# Designing a minibinder for a Peptococcus UPF0145 protein

Our target is the UPF0145 protein SAMN04489866_10353, from Peptococcus.

Target sequence: MLILTTPLPNGLDSDVAEVLGPVIGEAVVGMHLGKDITAGLRDIFGGRSASYEQELNAAYQDVIQEVEQRAEAMGADAVIGLDFSLTTMGTGSMLAVGACGTAVTLRKKEG

Starting minibinder: SNEYIPIDKEEFKKILKEGEDVDEKLVDDVANDFVKIYDELFEEKGMPELALLMAAIRVNEKYEGKFADKIIKFVDKVLKNN

Predicted starting complex, target first:
């Protein structure tokens, strides 16, 4: 499946055929950051930096996979305009990666 | 947001020098490494906050924690302003 952070580029051999709707993904980073992101960095710098970088990358990959799976279930050929966010969650001070994009079908350009 | 967050390298160097006698070349090396790694990660992933955090982790590890508090201070400043 084609996943883009931009609109569909004009130079491709395909156009958007149908807009299916929004698709959203979210993945929790497998670490606890305390009360804010910088407190979390102090804990990471104190001992387990390689493991925490792996958890950040895993969450990034997981959210893309969730978006792809949800778009596929909608019958999409592509997700366009995918926009990422990094947020802290509620009382747990958990870090999450989020993404939102537009699921579309494609048709080949005539001519 | 996917929008590139520009790194003020001169502000970072200023923070790295705060309160101590530090080797100017070492400060330059740390700041140059941070910007290079951040730019490479942003190019790869398209997510500036993630790239910023990963760059901070890698640079802190490379320099064995010597500038840990100053890296945290700079990253906090960047995230709060964006």
């Amino acid at each position: 499946m084609l996943i883009l952070t931009t609109p569909l580029p004009n130079g491709l051999d395909s156009d958007v055929a149908e807009v299916l709707g929004p698709v959203i993904g979210e993945a929790v980073v497998g670490m606890h950051l305390g009360k804010d992101i910088t407190a979390g960095l102090r804990d990471i710098f104190g001992g387990r930096s390689a493991s925490y970088e792996q958890e950040l990358n895993a969450a990034y990959q997981d959210v893309i996979q969730e978006v792809e799976q949800r778009a596929e279930a909608m019958g999409a050929d592509a997700v366009i305009g995918l926009d990422f966010s990094l947020t802290t969650m509620g009382t747990g001070s958990m870090l999450a990666v989020g993404a939102c994009g537009t699921a579309v079908t494609l048709r080949k350009k005539e001519g | 947001s996917n929008e590139y967050i520009p790194i003020d390298k001169e502000e970072f160097k200023k923070i790295l020098k705060e309160g101590e006698d530090v080797d100017e070349k070492l400060v330059d090396d740390v700041a140059n490494d941070f910007v290079k790694i951040y730019d490479e990660l942003f190019e790869e992933k398209g997510m500036p906050e993630l790239a910023l955090l990963m760059a901070a982790i890698r640079v802190n590890e490379k320099y064995e924690g010597k500038f840990a508090d100053k890296i945290i201070k700079f990253v906090d400043k960047v995230l709060k302003n964006n």

Every structure and binding verdict here comes from computation, not experiment.

## Round 1: L50A+A68F

The binder with L50A+A68F is a far weaker predicted hit than the starting design, our first incumbent. In that design, binder Leu50 on helix 3 rests against target Leu56 and Tyr60, while binder Ala68 on helix 4 meets target Phe45. The variant cannot be placed with confidence. Alanine may leave a hydrophobic gap, or phenylalanine may crowd a snug spot, but we cannot separate the two.

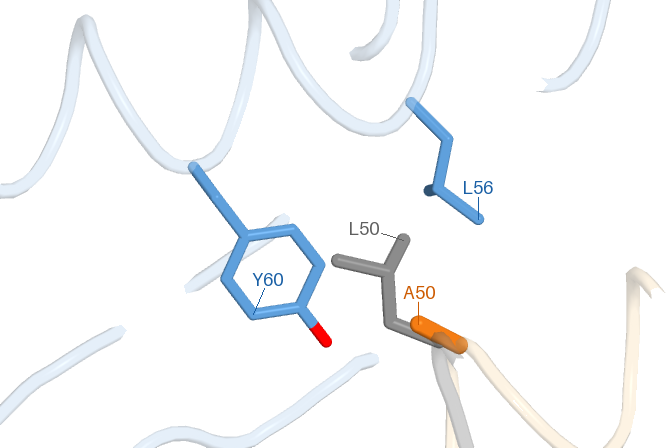
L50A beside target Leu56 and Tyr60, with the old side chain gray, the new one orange and the target's residues blue. Each close-up shows one of several predicted models, with close polar atoms joined by dashes; the description keeps to bonds found in a majority of the models.

## Round 2: M54S+A56W

The M54S+A56W variant is predicted to bind the target much worse. Binder Met54, on helix 3, lies across target Glu53, Leu56 and Asn57; serine only grazes that glutamate. Binder Ala56 hardly reaches target Phe45, whereas tryptophan engages it along with Leu41 and Ile44. Elsewhere, binder Lys45 lets go of target Tyr60. So the pair adds hydrophobic contact in one place, but apparently gives up more in others.

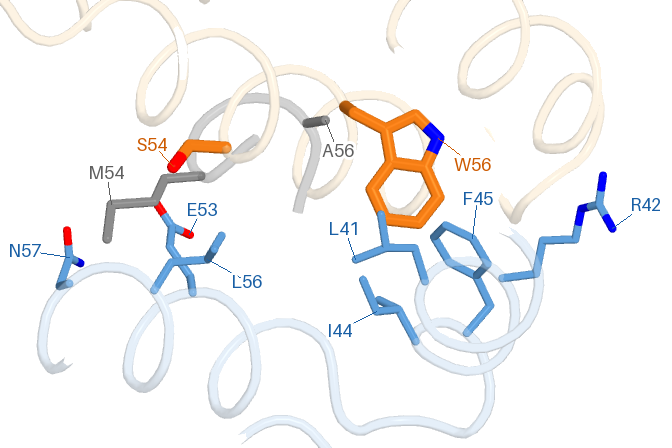
M54S+A56W among target Leu41, Ile44, Phe45, Glu53, Leu56 and Asn57.

## Round 3: E49F+E61Q

By prediction, E49F+E61Q makes the design bind much worse. Both mutations sit on helix 3, and neither changes partners: binder position 49 still meets target Leu86, and position 61 still just brushes target Ser49. Binder Met54 does lose target Leu56 and Asn57, which may signal a shifted helix, but the contacts at the mutated sites don't explain the drop.

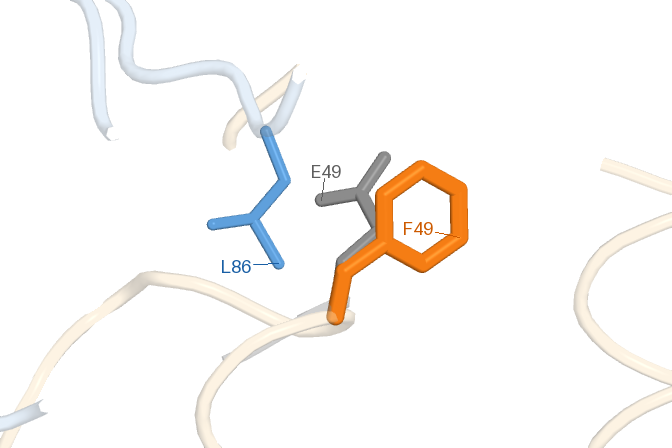
E49F next to target Leu86.

## Round 4: I57K

With I57K, we get a far weaker computed hit than the incumbent. Binder Ile57, on helix 3, nestles against target Ile44, Ser49 and Glu53. Lysine instead lies along target Phe45, Ser49 and Tyr52 and hydrogen-bonds to the backbone of Phe45 and Gly47. Further hydrogen bonds appear nearby, while binder Lys45 loses target Tyr60. Notice that new hydrogen bonds need not help. They probably fail to repay the cost of putting a charge where a branched hydrophobic group fits.

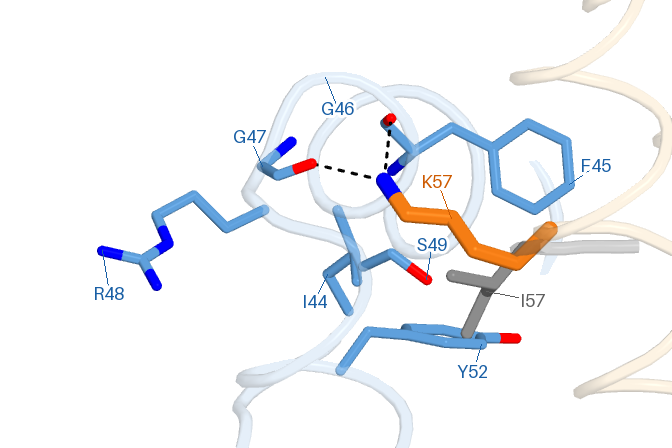
I57K with the target stretch from Ile44 to Ser49, and Tyr52.

## Round 5: M47F+E61S

The M47F+E61S variant is expected to bind far worse. Binder Met47, in the loop before helix 3, occupies a largely hydrophobic patch formed by target Tyr60, Phe84, Ser85, Leu86 and Val97. Binder Glu61 only skims target Ser49. The variant yields no reliable complex. It is tempting to blame the residue with the richer contacts, but this pair cannot tell us which is responsible.

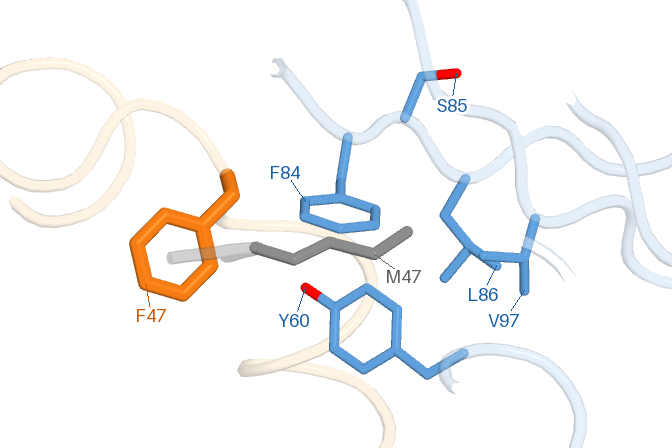
M47F at target Tyr60, Phe84, Ser85, Leu86 and Val97.

## Round 6: M47E

M47E makes modelled binding far worse. Methionine's contacts around target Tyr60, Phe84 and Val97 give way to a binder whose position is uncertain. Because this mutation comes alone, we can assign the effect. The likely reason is that glutamate would have to shed water to enter a greasy patch that offers no compensating charge.

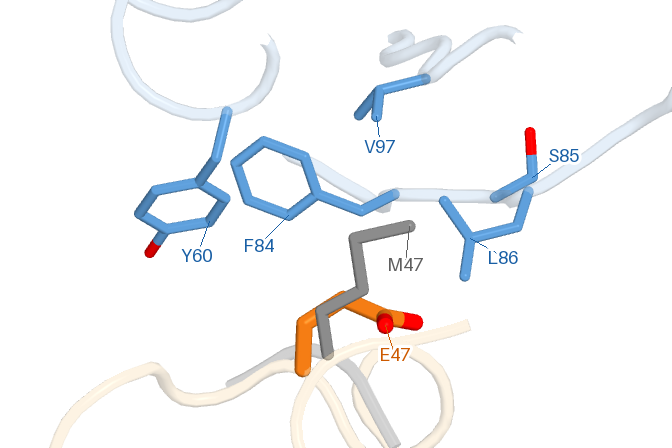
M47E facing target Tyr60, Phe84, Ser85, Leu86 and Val97.

## Round 7: E3H+M47F

The binder with E3H+M47F is a stronger predicted hit, and it becomes our incumbent. Binder Phe47 keeps methionine's partners, target Tyr60, Phe84, Ser85, Leu86 and Val97, and a rigid ring plausibly suits those aromatic neighbors. Binder position 3 has no lasting contact before or after. Beside it, however, binder Ser1 gains a hydrogen bond to target Asp83, and binder Asn2 trades one with the backbone of target Phe84 for one with that of Thr5.

Either mutation could contribute, and both go forward. Since M47F also appears in round 5, that failure seems to involve losing binder Glu61, lacking His3, or both.

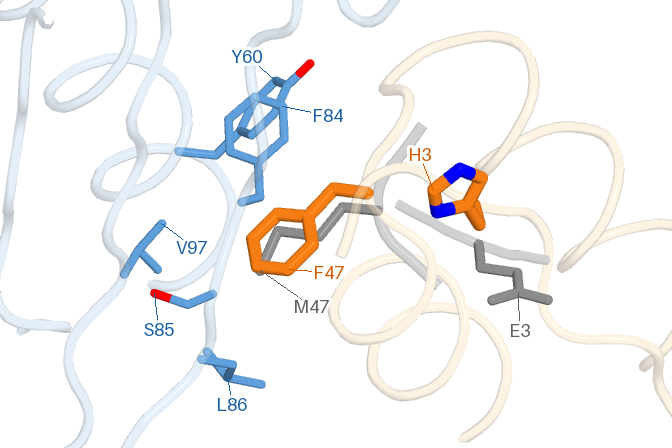
E3H+M47F, with target Tyr60, Phe84, Ser85, Leu86 and Val97.

## Round 8: R58N

The R58N variant is computed to bind worse than the new incumbent. Binder Arg58, on helix 3, lies against target Glu53 and forms a salt bridge with it. Asparagine manages a hydrogen bond, but it is shorter and neutral. Binder Met54 also loses target Leu56 and Asn57, and the salt bridge from binder Asp69 to target Arg42 disappears. Arginine's reach and charge may help seat the wider interface.

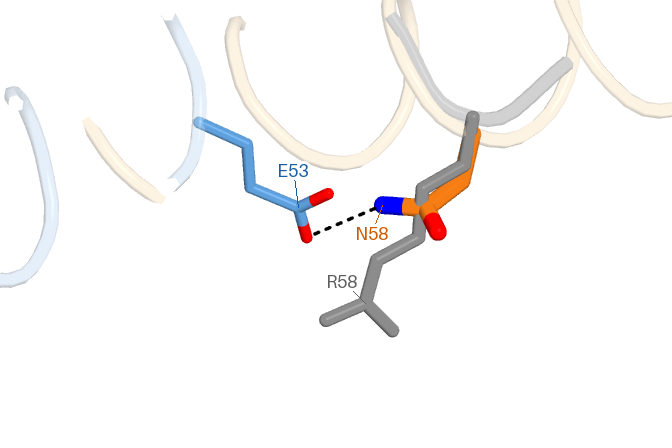
R58N opposite target Glu53.

## Round 9: N60I+I72V

N60I+I72V makes the design bind much worse in the prediction. Binder Asn60 on helix 3 and Ile72 on helix 4 both touch target Phe45, and the isoleucine also reaches target Leu41 and Arg42. We have no trustworthy arrangement for the variant. Valine may be too short, or isoleucine may be a poor substitute for a polar residue; the pair leaves that open.

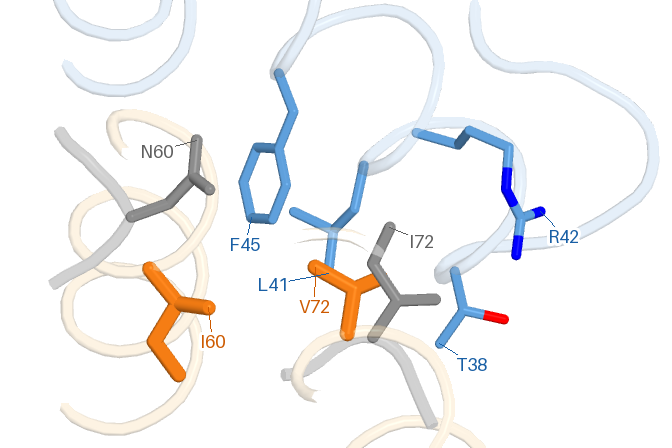
N60I+I72V laid onto the earlier design's pose, near target Thr38, Leu41, Arg42 and Phe45.

## Round 10: F47L+M54L

With F47L+M54L, the binder is a far weaker modelled hit than the incumbent. Leucine at binder position 47 retains target Phe84 and Ser85 but gives up Tyr60, Leu86 and Val97. At position 54, it retains target Glu53 and Leu56 but gives up Asn57. Both swaps preserve hydrophobic character, which suggests that reach and shape matter too, at one site or both.

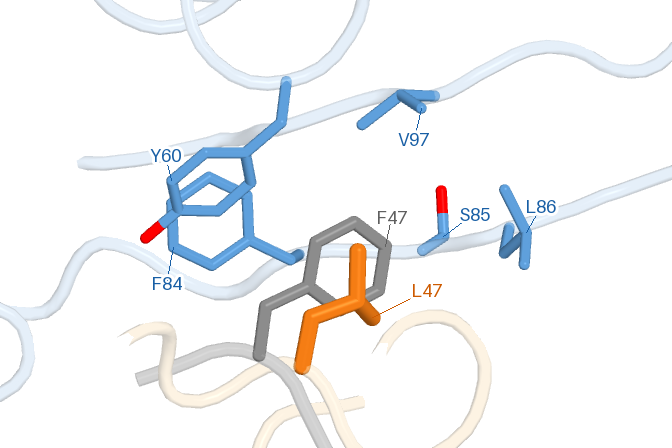
F47L beside target Tyr60, Phe84, Ser85, Leu86 and Val97.

## Round 11: D76N

The D76N variant is predicted to bind about as well, so the incumbent stays. Binder Asp76, on helix 4, touches and hydrogen-bonds to target Thr38, and asparagine does the same, with some reshuffling around binder Ile57. A threonine hydroxyl can partner either an acid or an amide, so the charge here appears dispensable.

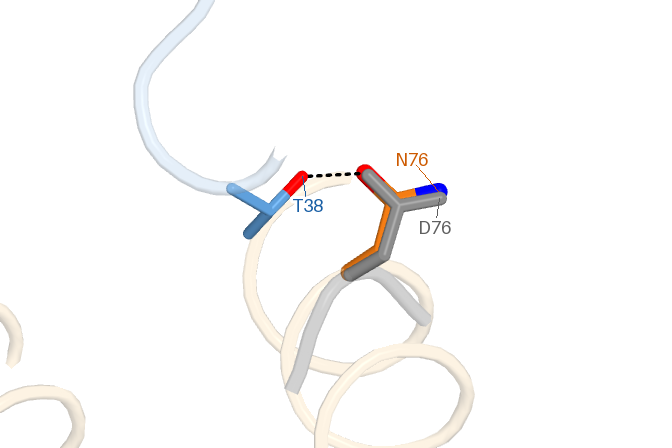
D76N next to target Thr38.

## Round 12: A56L

A56L makes expected binding far worse. Binder Ala56, on helix 3, sits just within reach of target Leu41 and Phe45, which might look like room to grow. With leucine, though, no convincing complex emerges. Together with the tryptophan in round 2, this suggests that bulk here disturbs how the helix sits.

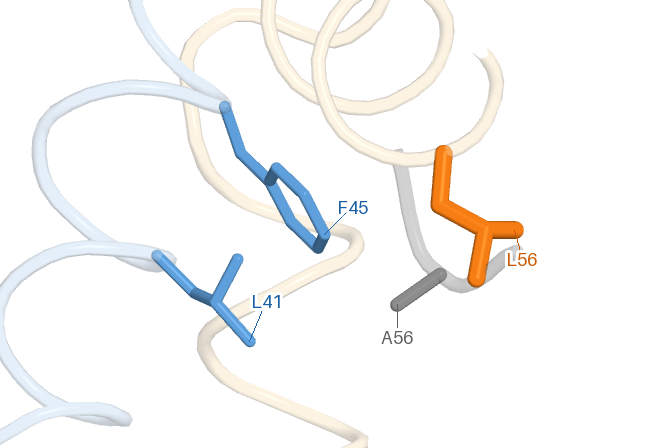
A56L laid onto the earlier design's pose, by target Leu41 and Phe45.

## Round 13: S1R

The binder with S1R is a weaker predicted hit than the incumbent. Binder Ser1 uses its backbone to hydrogen-bond with target Asp83 and Phe84, on a strand. Arginine holds no steady contact, and neighboring binder Asn2 loses its bond to target Thr5. So a side chain can matter even where the backbone does the bonding, perhaps because a small residue lets the terminus lie close.

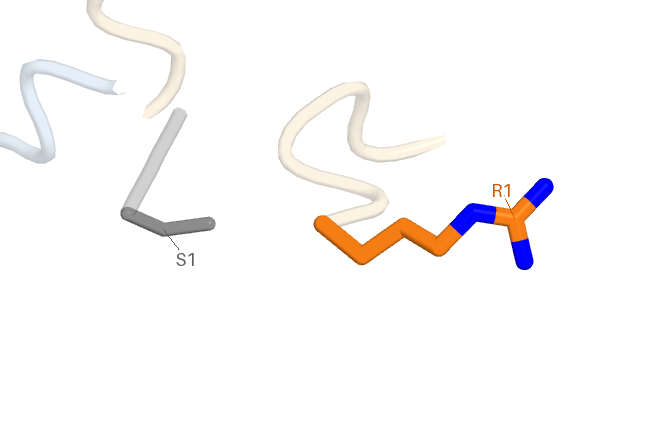
S1R, with the old binder laid onto the new pose and no target residue close enough to draw.

## Round 14: P6K+N60M

The P6K+N60M variant is modelled to bind much worse. Binder Pro6, in the N-terminal loop, has no persistent target contact, while binder Asn60 leans on target Phe45. The variant's placement is too uncertain to read. Removing proline may loosen the loop. We also see a hydrophobic residue at position 60 in a losing pair again, which is suggestive without isolating it.

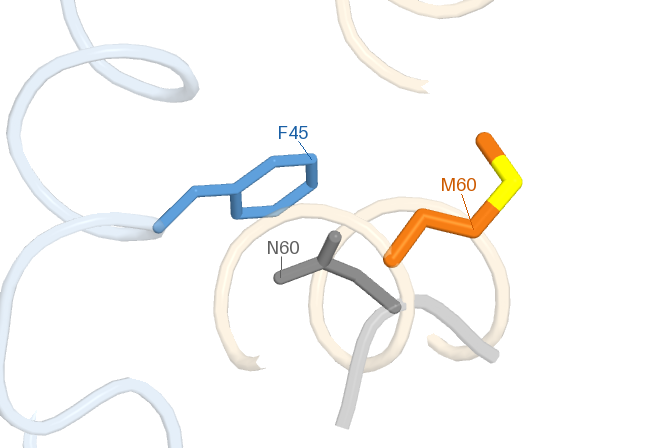
N60M laid onto the earlier design's pose, beside target Phe45.

## Round 15: N2H+D69W

N2H+D69W makes computed binding worse. Binder Asn2 hydrogen-bonds to the backbone of target Thr5 and Leu82, and through its own backbone to target Asp83. Histidine merely rests against that threonine. On helix 4, binder Asp69 has a salt bridge to target Arg42, which tryptophan replaces with simple contact. Both mutations exchange specific polar interactions for bulk, and either could account for the loss.

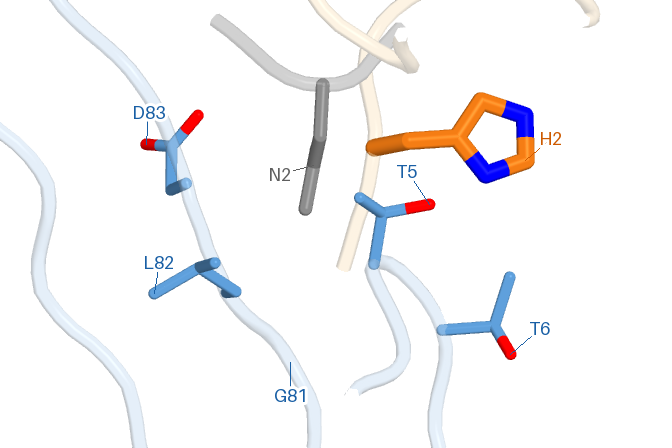
N2H among target Thr5, Thr6, Gly81, Leu82 and Asp83.

## Round 16: E44V+F47Y

With E44V+F47Y, we get a far weaker predicted hit than the incumbent. Binder Glu44, on helix 2, only grazes target Tyr60, while binder Phe47 fills the patch between that tyrosine and target Phe84, Leu86 and Val97. The variant finds no dependable binding arrangement. The added hydroxyl may be costly to bury, or valine may unsettle the helix.

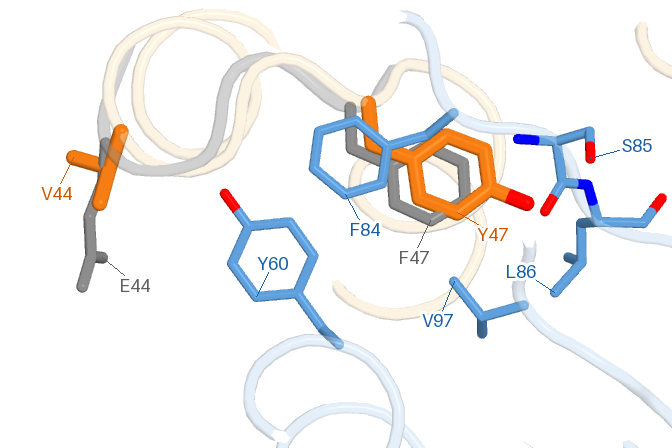
E44V+F47Y near target Tyr60, Phe84, Ser85, Leu86 and Val97.

## Round 17: N60D

The N60D variant is predicted to bind the target better, so N60D joins E3H+M47F in the incumbent. Aspartate at binder position 60 touches target Phe45, just as asparagine does. Elsewhere, binder Ile57 gains target Ile44, and binder Ile71 loses target Phe45. The mutation adds a negative charge while nearly preserving shape, but no salt bridge to the target appears, and the contacts don't clearly explain the gain.

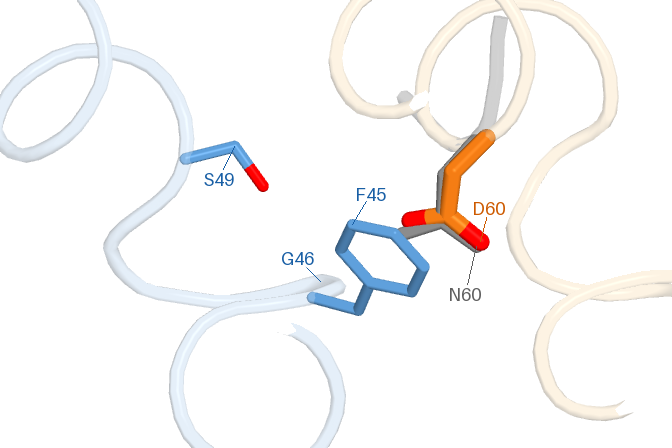
N60D with target Phe45, Gly46 and Ser49.

## Round 18: L53F

L53F makes modelled binding far worse than the incumbent's. Binder Leu53, on helix 3, fits among target Ile37, Leu41 and Leu56. Phenylalanine gives up Ile37 and picks up target Tyr52 and Leu86. Meanwhile, binder Ser1, Asn2 and Lys45 lose hydrogen bonds to target Asp83, Thr5 and Tyr60, respectively, though Asn2 regains one to target Phe84. The larger ring may be nudging the binder out of its preferred seat.

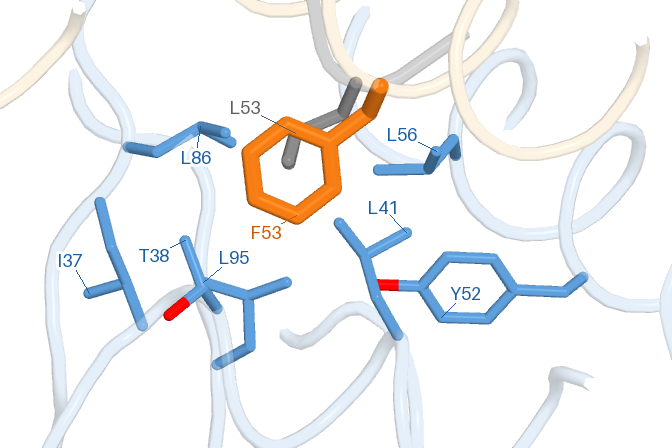
L53F among target Ile37, Leu41, Tyr52, Leu56 and Leu86.

## What this target wants

Our best design comes from round 17 and carries E3H+M47F+N60D. It is predicted to bind far better than the start, with a confidently modelled interface.

Final sequence: SNHYIPIDKEEFKKILKEGEDVDEKLVDDVANDFVKIYDELFEEKGFPELALLMAAIRVDEKYEGKFADKIIKFVDKVLKNN

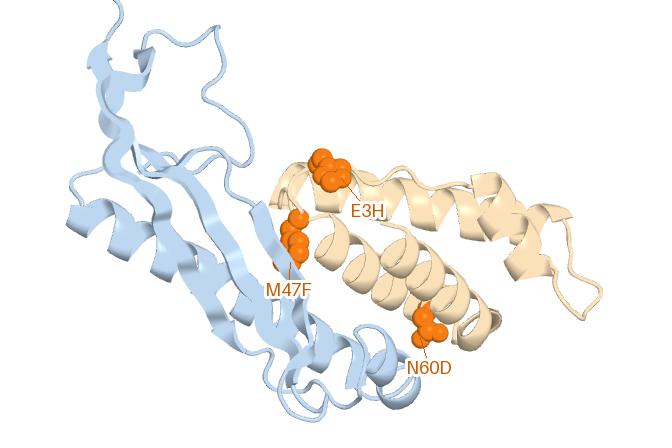
The whole final complex, with the target pale blue, the binder pale orange and the side chains that differ from the start as orange spheres.

So what do we take away? The predictions favor a closely fitted hydrophobic center. Binder Phe47, which succeeds alongside His3, covers the patch around target Tyr60 and Phe84. Binder Leu50, Leu53, Met54 and Ile57 supply nonaromatic, greasy side chains to the target's helices. Around target Phe45, the best binder has Ile72, small alanines at 56 and 68, and a short, acidic Asp60.

Around that center, the predictions favor matched polar partners: binder Ser1 and Asn2 along the strand at target Asp83, binder Lys45 at target Asn57 and Tyr60, and salt bridges from binder Arg58 to target Glu53 and from binder Asp69 to target Arg42. Binder position 76 can offer target Thr38 either an acid or an amide.

Single mutations in the binder argue against an acid at 47, lysine at 57, extra bulk at 53 or 56, arginine at 1 and a short, neutral residue at 58. More tentatively, paired mutations argue against leucine or tyrosine at 47, hydrophobic residues at 60, and replacing Met54 or Glu61. In these models, the improvements keep the mutated residues' existing partners, while side chains that reach for new ones come with losses elsewhere.